The target is a YozE SAM-like domain-containing protein from Roseococcus: MLSFQEYVETCRFEDSPEADFVQRAQADGRVAGASSWEELREYLEGELNADAEEMEAAKSVWQAFEQAQVR

The starting antibody Fv, numbered sequentially along each chain, is: VH: EVQLVESGGGLVQPDGSLRLSCAVSGYDDLKDLQMNWIRQAPGKGLEWVASVLPGGVFAYNPSVKGRITISRDDSKNTFYLQMNSLRAEDTAVYYCARLYQDDDTVYLDVWGQGTLVTVSS VL: DIQLTQSPSSLSASVGDRVTITCRASQSLSYDGRNYLNWYQQKPGKAPKLLIYAASSLQSGVPSRFSGSGSGTDFTLTISSLQPEDFATYYCQQAEIVLPTFGQGTKVEIK

Predicted complex (target, then binder):
């Protein structure tokens, strides 16, 4: 588990806004290909016009991804 | 002490399905437990199959290609592994193992004794 | 994806021998002074058991004849004086992420 793209392809969330966000990430390579939270946040807000619920879900998924990195 | 007991193994035909159970005792809240399914084909090494992670997250080895689904029943303190479209290479002993994690370390500290799945021709 | 290669795949040794098993990772498992590599022992017909975590830390209840060392991509498990109960297969496992990857195992047999 090394990249955000690998994480969203490997992991599934129970039915939730996080699961919906993971489906978006699987469908949009710029979402899955983000290399930092800042890059992801800027794309979601600036180009995808994500609302507050989706932004919270994206941050939750990103934090879970970071927790999967022990180092 | 936390204990894990696998069950549900047995003989199954190719393309069949089987549901394994990992019953947990000695632990208060299944939602906080991190757990891995690890399998071992006869005479072979250990292979990670799937994980339960914090926050309602399940992870799967790409090698099982969407044939595997984890679920949880909190009322029975049990995790399940649903295996579909079974193949000969799925023949193995299946273990569940708890992941211990703190700030700096992670390891599999508690293992069940395993349940044997045999996919026969 | 991190690959772990153990050497040797099997060995035969006598009680009292010093045994050394190596694990090589395809990428460094060291960061900020920490080593993300664990060792497990598996006896025939039994589940694996944790021996060593963080490359060199001995798990509670594990005899002191077991030790671990190494950093970067190269790690070693040593049994200083092999005992009859040490005949088993030994696995290394990367701990860099919560999703485990194992080496192929090293089988230790009695001569």
């Amino acid at each position: 588990m090394l990249s955000f793209q690998e994480y969203v392809e490997t992991c599934r969330f129970e039915d939730s806004p996080e699961a919906d966000f993971v489906q978006r990430a699987q469908a949009d390579g710029r979402v899955a290909g983000a290399s930092s939270w800042e890059e992801l946040r800027e794309y979601l807000e600036g180009e995808l016009n994500a609302d507050a619920e989706e932004m919270e879900a994206a941050k939750s998924v990103w934090q879970a991804f970071e927790q999967a990195q022990v180092r | 002490e936390v204990q894990l007991v696998e069950s549900g193994g047995g003989l199954v035909q190719p393309d069949g399905s089987l549901r394994l159970s990992c019953a947990v005792s000695g632990y208060d809240d299944l939602k906080d437990l991190q757990m891995n399914w690890i399998r071992q084909a006869p005479g072979k090494g250990l292979e990670w199959v799937a994980s339960v992670l914090p926050g309602g997250v399940f992870a799967y080895n790409p090698s099982v290609k969407g044939r595997i689904t984890i679920s949880r029943d909190d009322s029975k303190n049990t995790f399940y592994l649903q295996m579909n479209s079974l193949r000969a290479e799925d023949t193995a002993v299946y273990y569940c193992a708890r992941l211990y994690q703190d700030d700096d370390t992670v390891y599999l500290d508690v293992w069940g004794q395993g349940t044997l799945v045999t996919v026969s021709s | 994806d991190i690959q772990l290669t153990q050497s040797p795949s099997s060995l035969s040794a006598s009680v009292g021998d010093r045994v050394t098993i190596t694990c090589r990772a395809s990428q460094s498992l060291s960061y900020d002074g920490r080593n993300y590599l664990n060792w497990y022992q598996q006896k025939p017909g039994k589940a694996p058991k944790l021996l060593i975590y963080a490359a060199s830390s001995l798990q509670s209840g594990v005899p002191s004849r077991f030790s671990g060392s190494g950093s970067g991509t190269d790690f070693t498990l040593t049994i200083s004086s092999l005992q009859p109960e040490d005949f088993a297969t030994y696995y290394c496992q990367q701990a860099e992420i919560v999703l485990p990857t194992f080496g192929q195992g090293t089988k230790v047999e009695i001569k």

All structures and binding effects described here are computed, and none has been measured.

## Round 1

With heavy-chain G55K and light-chain E96L, the antibody is predicted to bind much more weakly, and the starting sequence remains the working design. G55, in CDR-H2, only grazes target F13, whereas E96, in CDR-L3, makes main-chain hydrogen bonds with target V70 and R71. Leucine could keep those bonds, but it removes an acid near an arginine. The variant cannot be placed reliably on the target, so that explanation is tentative.

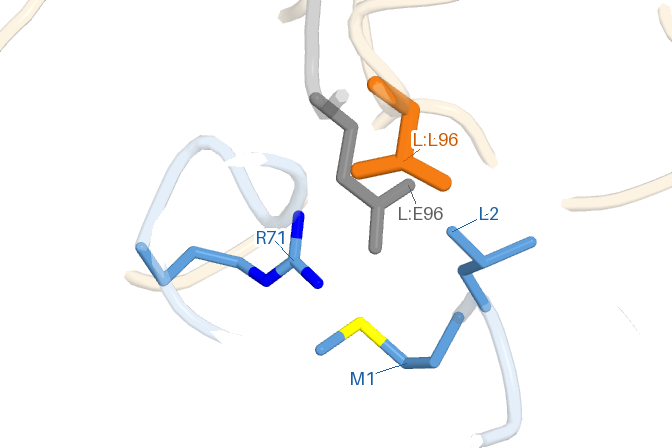
Light-chain E96L near target M1, L2 and R71, with the old side chain gray, the new one orange and target residues blue. Throughout, dashed lines are the polar contacts of just the one model drawn; only those that persist from model to model count as bonds in the text.

## Round 2

Heavy-chain G55R and Y60E together greatly increase predicted affinity, and this becomes the working design. R55 reaches a target helix, hydrogen bonding to Q63 and resting against A64. Y60 lay against target R12, with a main-chain bond to T10; E60 forms a salt bridge with that arginine. Neighboring heavy-chain A59 also settles against target T10 and C11. Both the longer reach and the charge pairing plausibly help, though their shares cannot be separated.

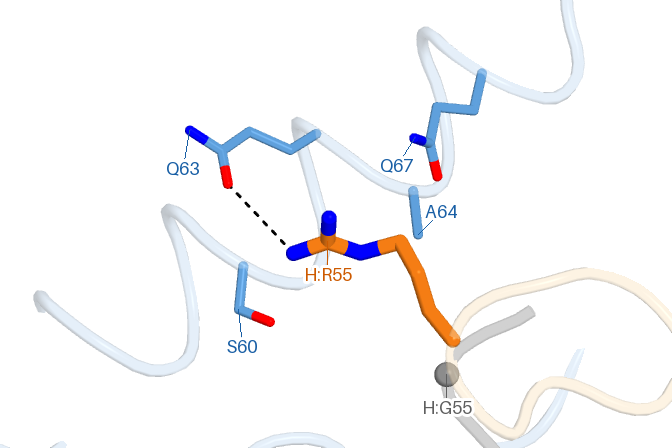
Heavy-chain G55R with target S60, Q63, A64 and Q67.

## Round 3

Predicted affinity decreases sharply with heavy-chain F58R and light-chain V98S, so neither is kept. F58 pairs its backbone with target R12 and lays its ring against R12 and E14. V98 similarly bonds to and leans on target A68. No dependable complex emerges. An arginine beside R12 may be repelled, and serine offers A68 less nonpolar surface, so either could be responsible.

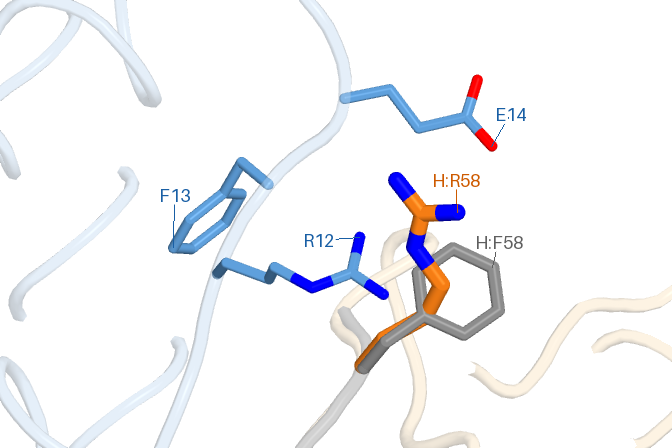
Heavy-chain F58R with target R12, F13 and E14.

## Round 4

The variant carrying heavy-chain F58W and light-chain Y36D is predicted to bind far more weakly and is set aside. Tryptophan asks for more room beside target R12 and E14, while aspartate removes the CDR-L1 ring that covers target V70 and R71. The binding arrangement is uncertain, but an acid may be poor compensation for that ring, even near an arginine.

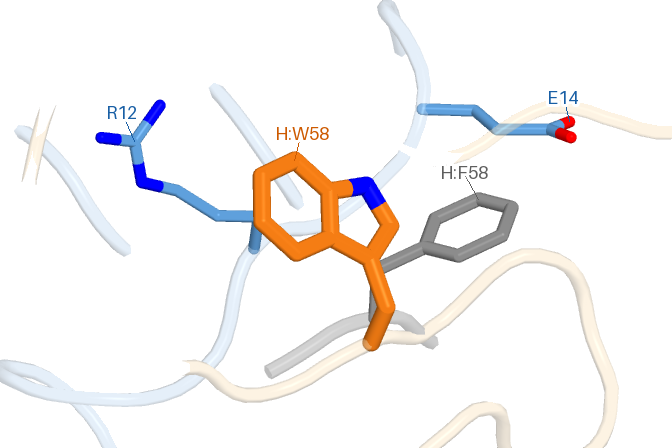
Heavy-chain F58W with target R12 and E14.

## Round 5

Light-chain L99W alone increases predicted affinity and joins the working design. The leucine, in CDR-L3, scarcely reaches target T10, but the indole spreads across L2, T10 and C11. Light-chain Q27 also gains a hydrogen bond to the backbone of target M1. Heavy-chain R55 lets go of target Q63 and A64, and heavy-chain A59 of T10, so covering this largely nonpolar patch seems to outweigh those losses.

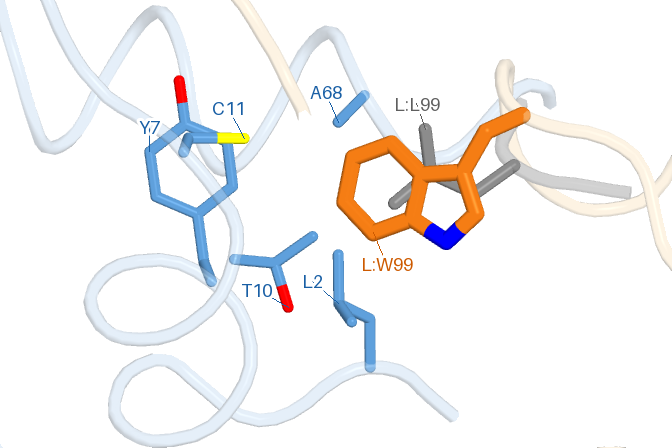
Light-chain L99W with target L2, Y7, T10, C11 and A68.

## Round 6

Light-chain Y31F leaves predicted affinity essentially unchanged, and the working design keeps its tyrosine. Either ring lies against target R71. Because only the hydroxyl is removed, it appears to contribute little to this CDR-L1 contact.

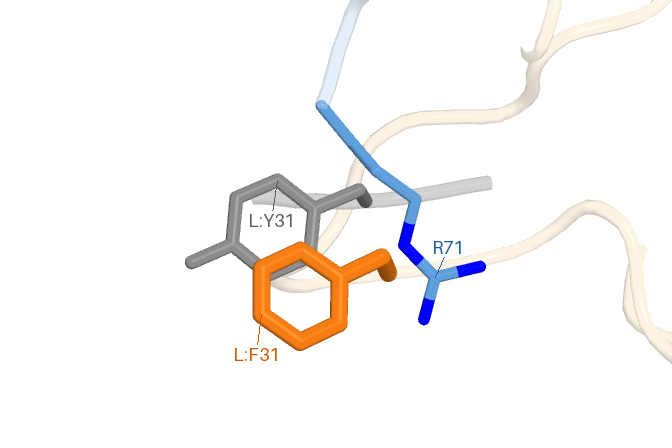
Light-chain Y31F with target R71.

## Round 7

Combining heavy-chain F58I with light-chain E96D gives a design predicted to bind more tightly, and both are carried forward. By now E96 has only its main-chain bond to target V70. D96 keeps this and adds hydrogen bonds to target Q69 and a salt bridge with R71, suggesting that the shorter acid places its charge better. I58 preserves the backbone pairing and side-chain contact with target R12 but gives up E14.

Elsewhere, light-chain S28 bonds to target R71, heavy-chain R55 bonds to the backbone of target S60, and heavy-chain E60 nestles against R12. Heavy-chain W48, G56 and I70 lose contacts with target T10, E14 and R12, respectively. With so much shifting, neither substitution can take sole credit.

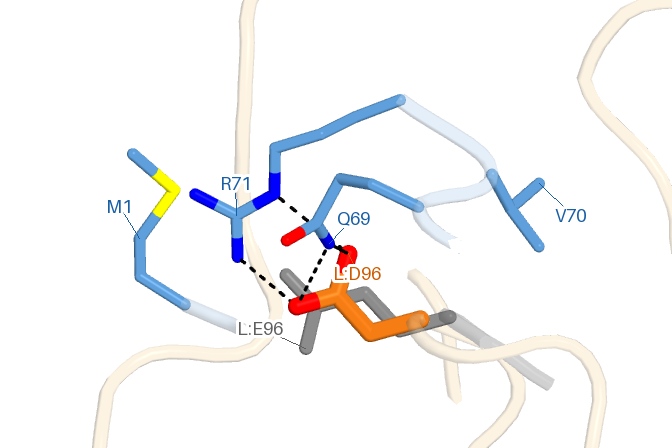
Light-chain E96D with target M1, Q69, V70 and R71.

## Round 8

Heavy-chain G56E and D104E cause a large decrease in predicted affinity and are discarded. G56 skims target R12 and E14, and D104, in CDR-H3, skims V70. Neither glutamate finds a lasting partner. Hydrogen bonds from heavy-chain R55, light-chain S28 and the light-chain D96 backbone also disappear. Replacing glycine may strain the CDR-H2 turn, although the contacts do not establish a cause.

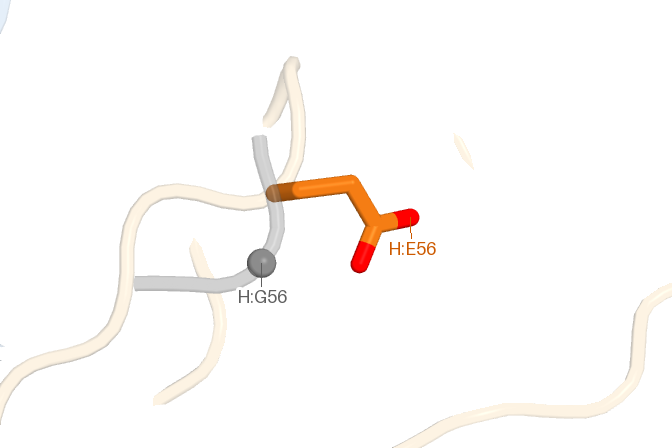
Heavy-chain G56E, with no target residue close enough to be drawn.

## Round 9

With heavy-chain E60Y and light-chain D96L, binding is predicted to be much weaker, so the working design stands. These substitutions remove the acids paired with target R12 and R71, and leucine cannot make side-chain hydrogen bonds to Q69. As in round 1, a variant with leucine at 96 has no trustworthy placement. That points toward a need for the acid, though both tests include another substitution.

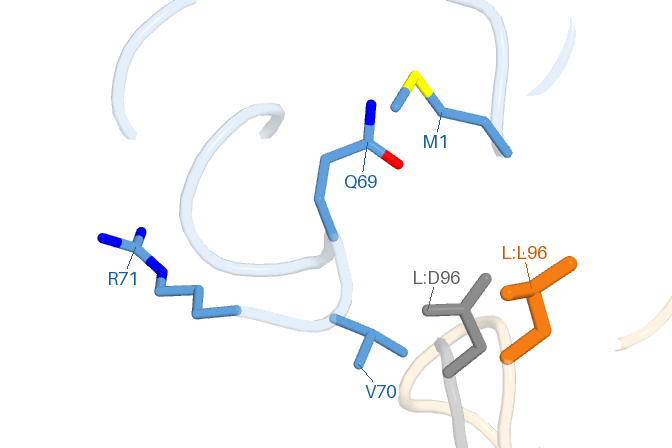
Light-chain D96L with target M1, Q69, V70 and R71.

## Round 10

Predicted affinity decreases when light-chain S28Q and Y36R are introduced, and both are dropped. Q28 loses the backbone hydrogen bond that serine made to target R71. R36 still touches target V70 and bonds to its backbone, but puts a positive charge beside R71, where the tyrosine ring lay. Repulsion is a reasonable suspect. Light-chain D96 also loses its bonds to target Q69, and heavy-chain E60 fits less closely against R12.

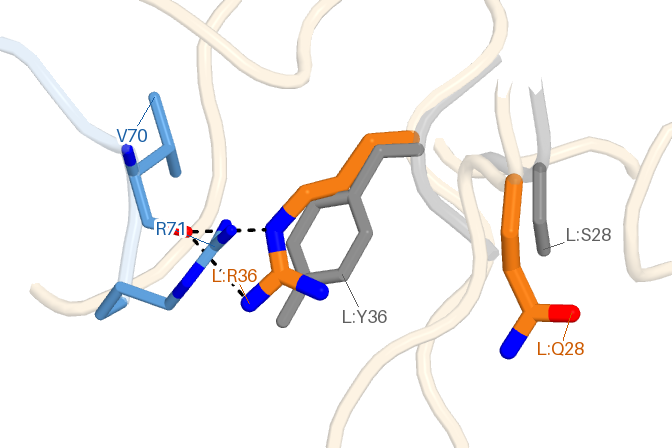
Light-chain Y36R and S28Q with target V70 and R71.

## Round 11

Light-chain Y31W with V98F is predicted to bind much more weakly and is not retained. W31 still lies against target R71. F98 extends beyond target A68 to L2 and C11, but loses the main-chain bond to A68. Heavy-chain R55 trades its bonds to target S60 for contact with A64, and heavy-chain V57 reaches Y7 while E60 loosens against target R12. The larger rings may displace the target, gaining surface at the expense of hydrogen bonds.

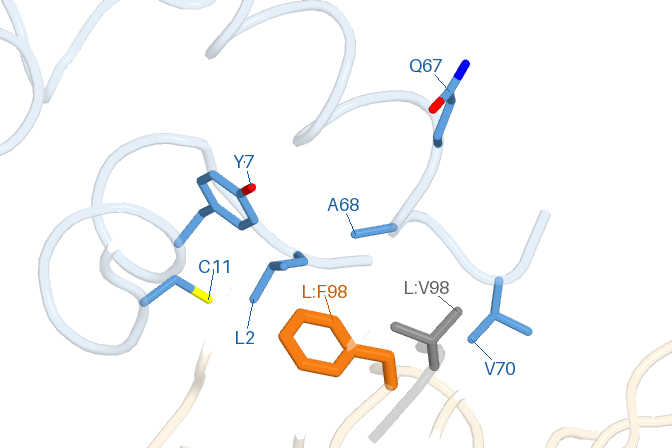
Light-chain V98F with target L2, Y7, C11, Q67, A68 and V70.

## Round 12

Heavy-chain I58L and E60Y sharply decrease predicted affinity, leaving the working design as it is. The main-chain bonds to target R12 and T10 survive. However, L58 no longer rests against R12, and Y60 touches it without a salt bridge. Heavy-chain R55 and K65 lose bonds to the backbones of target S60 and E9. Taken with rounds 2 and 9, this suggests that R12 prefers an acid at 60, though that change is never isolated.

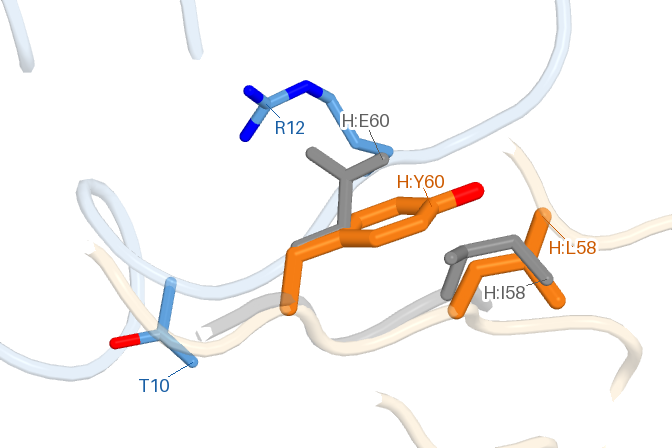
Heavy-chain I58L and E60Y with target T10 and R12.

## Round 13

For light-chain Y36E and W99H, predicted affinity decreases steeply, and neither is adopted. Y36 covers target V70 and R71, while W99 now spans target L2, Y7, T10 and C11. The variant has no well-defined position on the target, so its contacts are unknown. Both replacements are smaller and more polar, and probably cover these surfaces poorly.

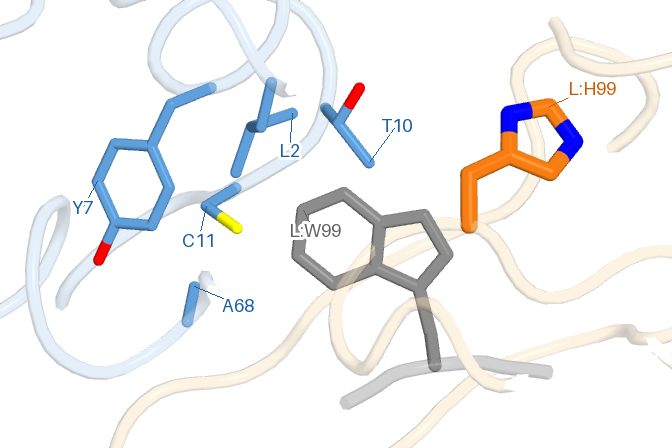
Light-chain W99H, laid onto the earlier design's pose, with target L2, Y7, T10, C11 and A68.

## Round 14

The single substitution heavy-chain L53Y is predicted to weaken binding and is left out. Leucine only brushes target C11, and tyrosine makes no persistent contact. Nearby, heavy-chain V57 loses C11, and R55 loses its bonds to target S60. The bulkier ring may disturb CDR-H2, which would make L53 more useful for supporting its neighbors than for touching the target.

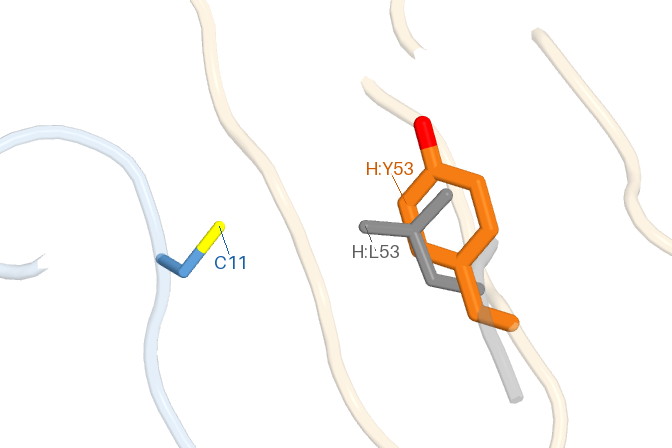
Heavy-chain L53Y with target C11.

## Round 15

Light-chain L29I and S30N together decrease predicted affinity, so the working design is unchanged. Both original residues sit at the fringe of target R71, and neither replacement holds a contact. Light-chain Q27 and S28 lose hydrogen bonds to target M1 and R71, as does the D96 backbone to target Q69. Even these modest changes may alter the shape of CDR-L1.

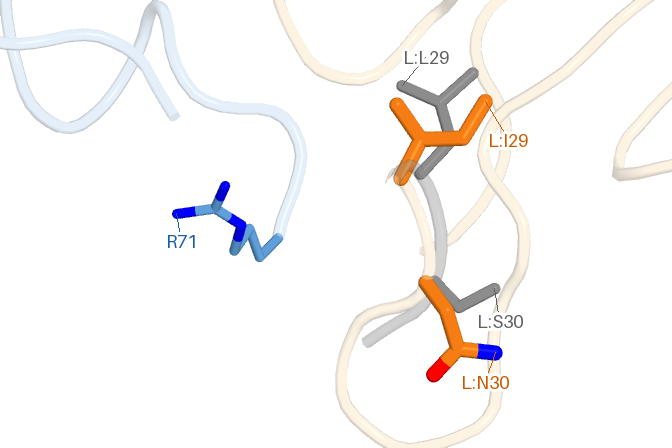
Light-chain L29I and S30N with target R71.

## Round 16

A design with light-chain I97L and W99V is predicted to bind far more weakly and goes no further. I97 touches target L2, beside the patch covered by W99. No reliable bound structure results. Valine is nonpolar but probably too short to span that patch, consistent with tryptophan outdoing leucine in round 5. The change at 97 may also contribute.

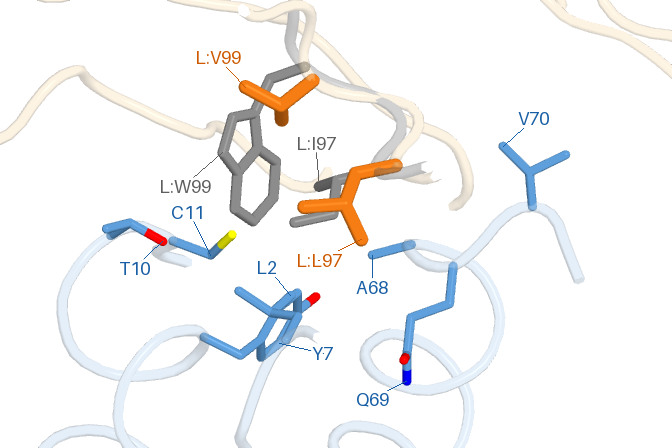
Light-chain I97L and W99V with target L2, Y7, T10, C11, A68, Q69 and V70.

## Round 17

Predicted affinity decreases with heavy-chain G56I alone, and glycine stays. Isoleucine makes fuller contact with target E14 than glycine does, and heavy-chain W48 regains T10, so the contacts do not explain the result. The turn may need a backbone conformation that glycine adopts more easily.

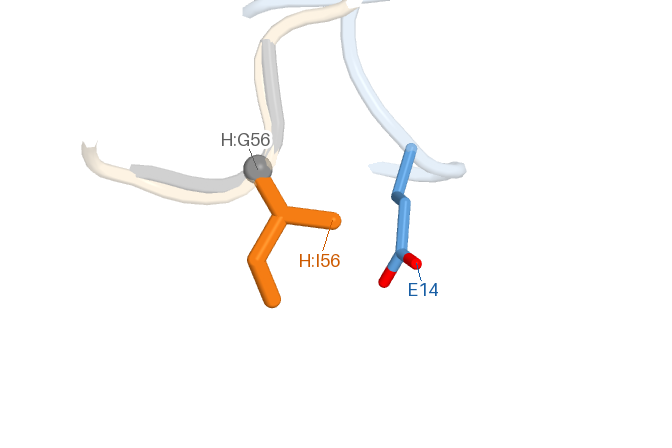
Heavy-chain G56I with target E14.

## Round 18

Heavy-chain G56A with light-chain Y31G is predicted to bind more weakly, and the pair is not kept. A56 just grazes target E14, while G31 gives up most of the tyrosine's contact with target R71. Light-chain S30 gains a backbone bond to R71, but light-chain D96 loses its bonds to target Q69. Losing the ring could account for this, as could constraining the turn at 56.

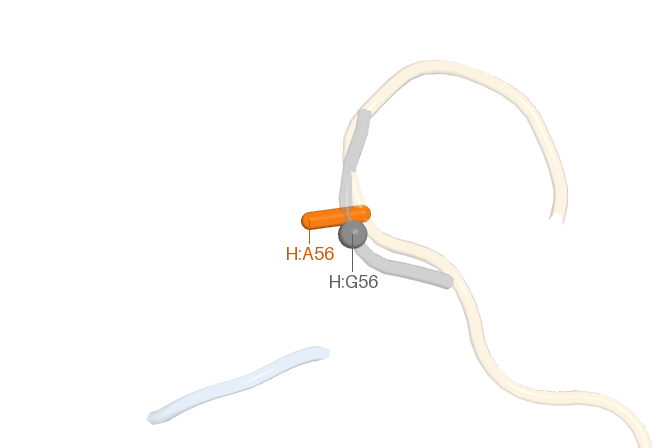
Heavy-chain G56A, with no target residue near enough to be drawn.

## The final design

The best design is the one from round 7, carrying heavy-chain G55R, F58I and Y60E with light-chain E96D and L99W: VH: EVQLVESGGGLVQPDGSLRLSCAVSGYDDLKDLQMNWIRQAPGKGLEWVASVLPRGVIAENPSVKGRITISRDDSKNTFYLQMNSLRAEDTAVYYCARLYQDDDTVYLDVWGQGTLVTVSS VL: DIQLTQSPSSLSASVGDRVTITCRASQSLSYDGRNYLNWYQQKPGKAPKLLIYAASSLQSGVPSRFSGSGSGTDFTLTISSLQPEDFATYYCQQADIVWPTFGQGTKVEIK

It is predicted to bind much more tightly than the starting antibody, and its interface is modelled with confidence.

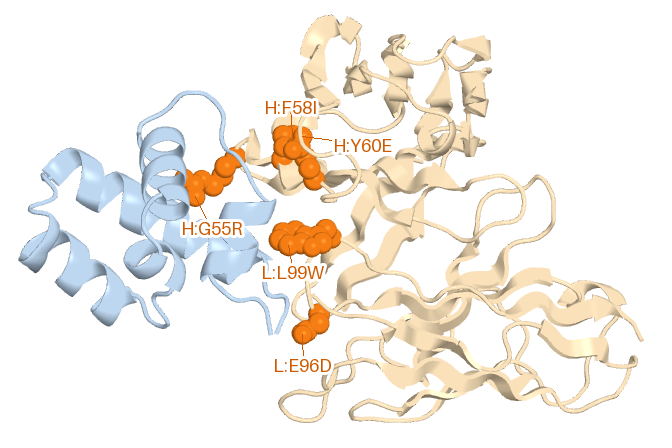
The whole final complex, with the target pale blue, the binder pale orange and side chains that differ from the start as orange spheres.

## What this target wants

The predictions favor an acid for each of the target's interface arginines, R12 and R71, with nonpolar contact alongside. At R12, heavy-chain E60 supplies the charge and I58 the adjoining surface, while their backbones pair with target T10 and R12. Heavy-chain V57 covers target C11 and F13, and R55 reaches the helix at target S60. At R71, light-chain D96 supplies the charge and also bonds to target Q69 and V70. Aromatic rings at light-chain 31 and 36 flank the arginine, with tyrosine or phenylalanine serving equally at 31.

The patch formed by target L2, Y7, T10 and C11 favors a large aromatic at light-chain 99, where tryptophan gives the only gain traced to a single substitution. Next door, a compact valine at 98 suits target A68 and preserves the main-chain bond.

The predictions argue against removing either acid, putting a charge at light-chain 36, or shrinking light-chain W99, although that evidence comes from paired substitutions. They also favor leaving heavy-chain L53 and G56 and light-chain S28 to S30 alone, since these seem to hold the loops in shape. Added bulk is favored where it covers an open patch, and disfavored where it costs the surrounding hydrogen bonds.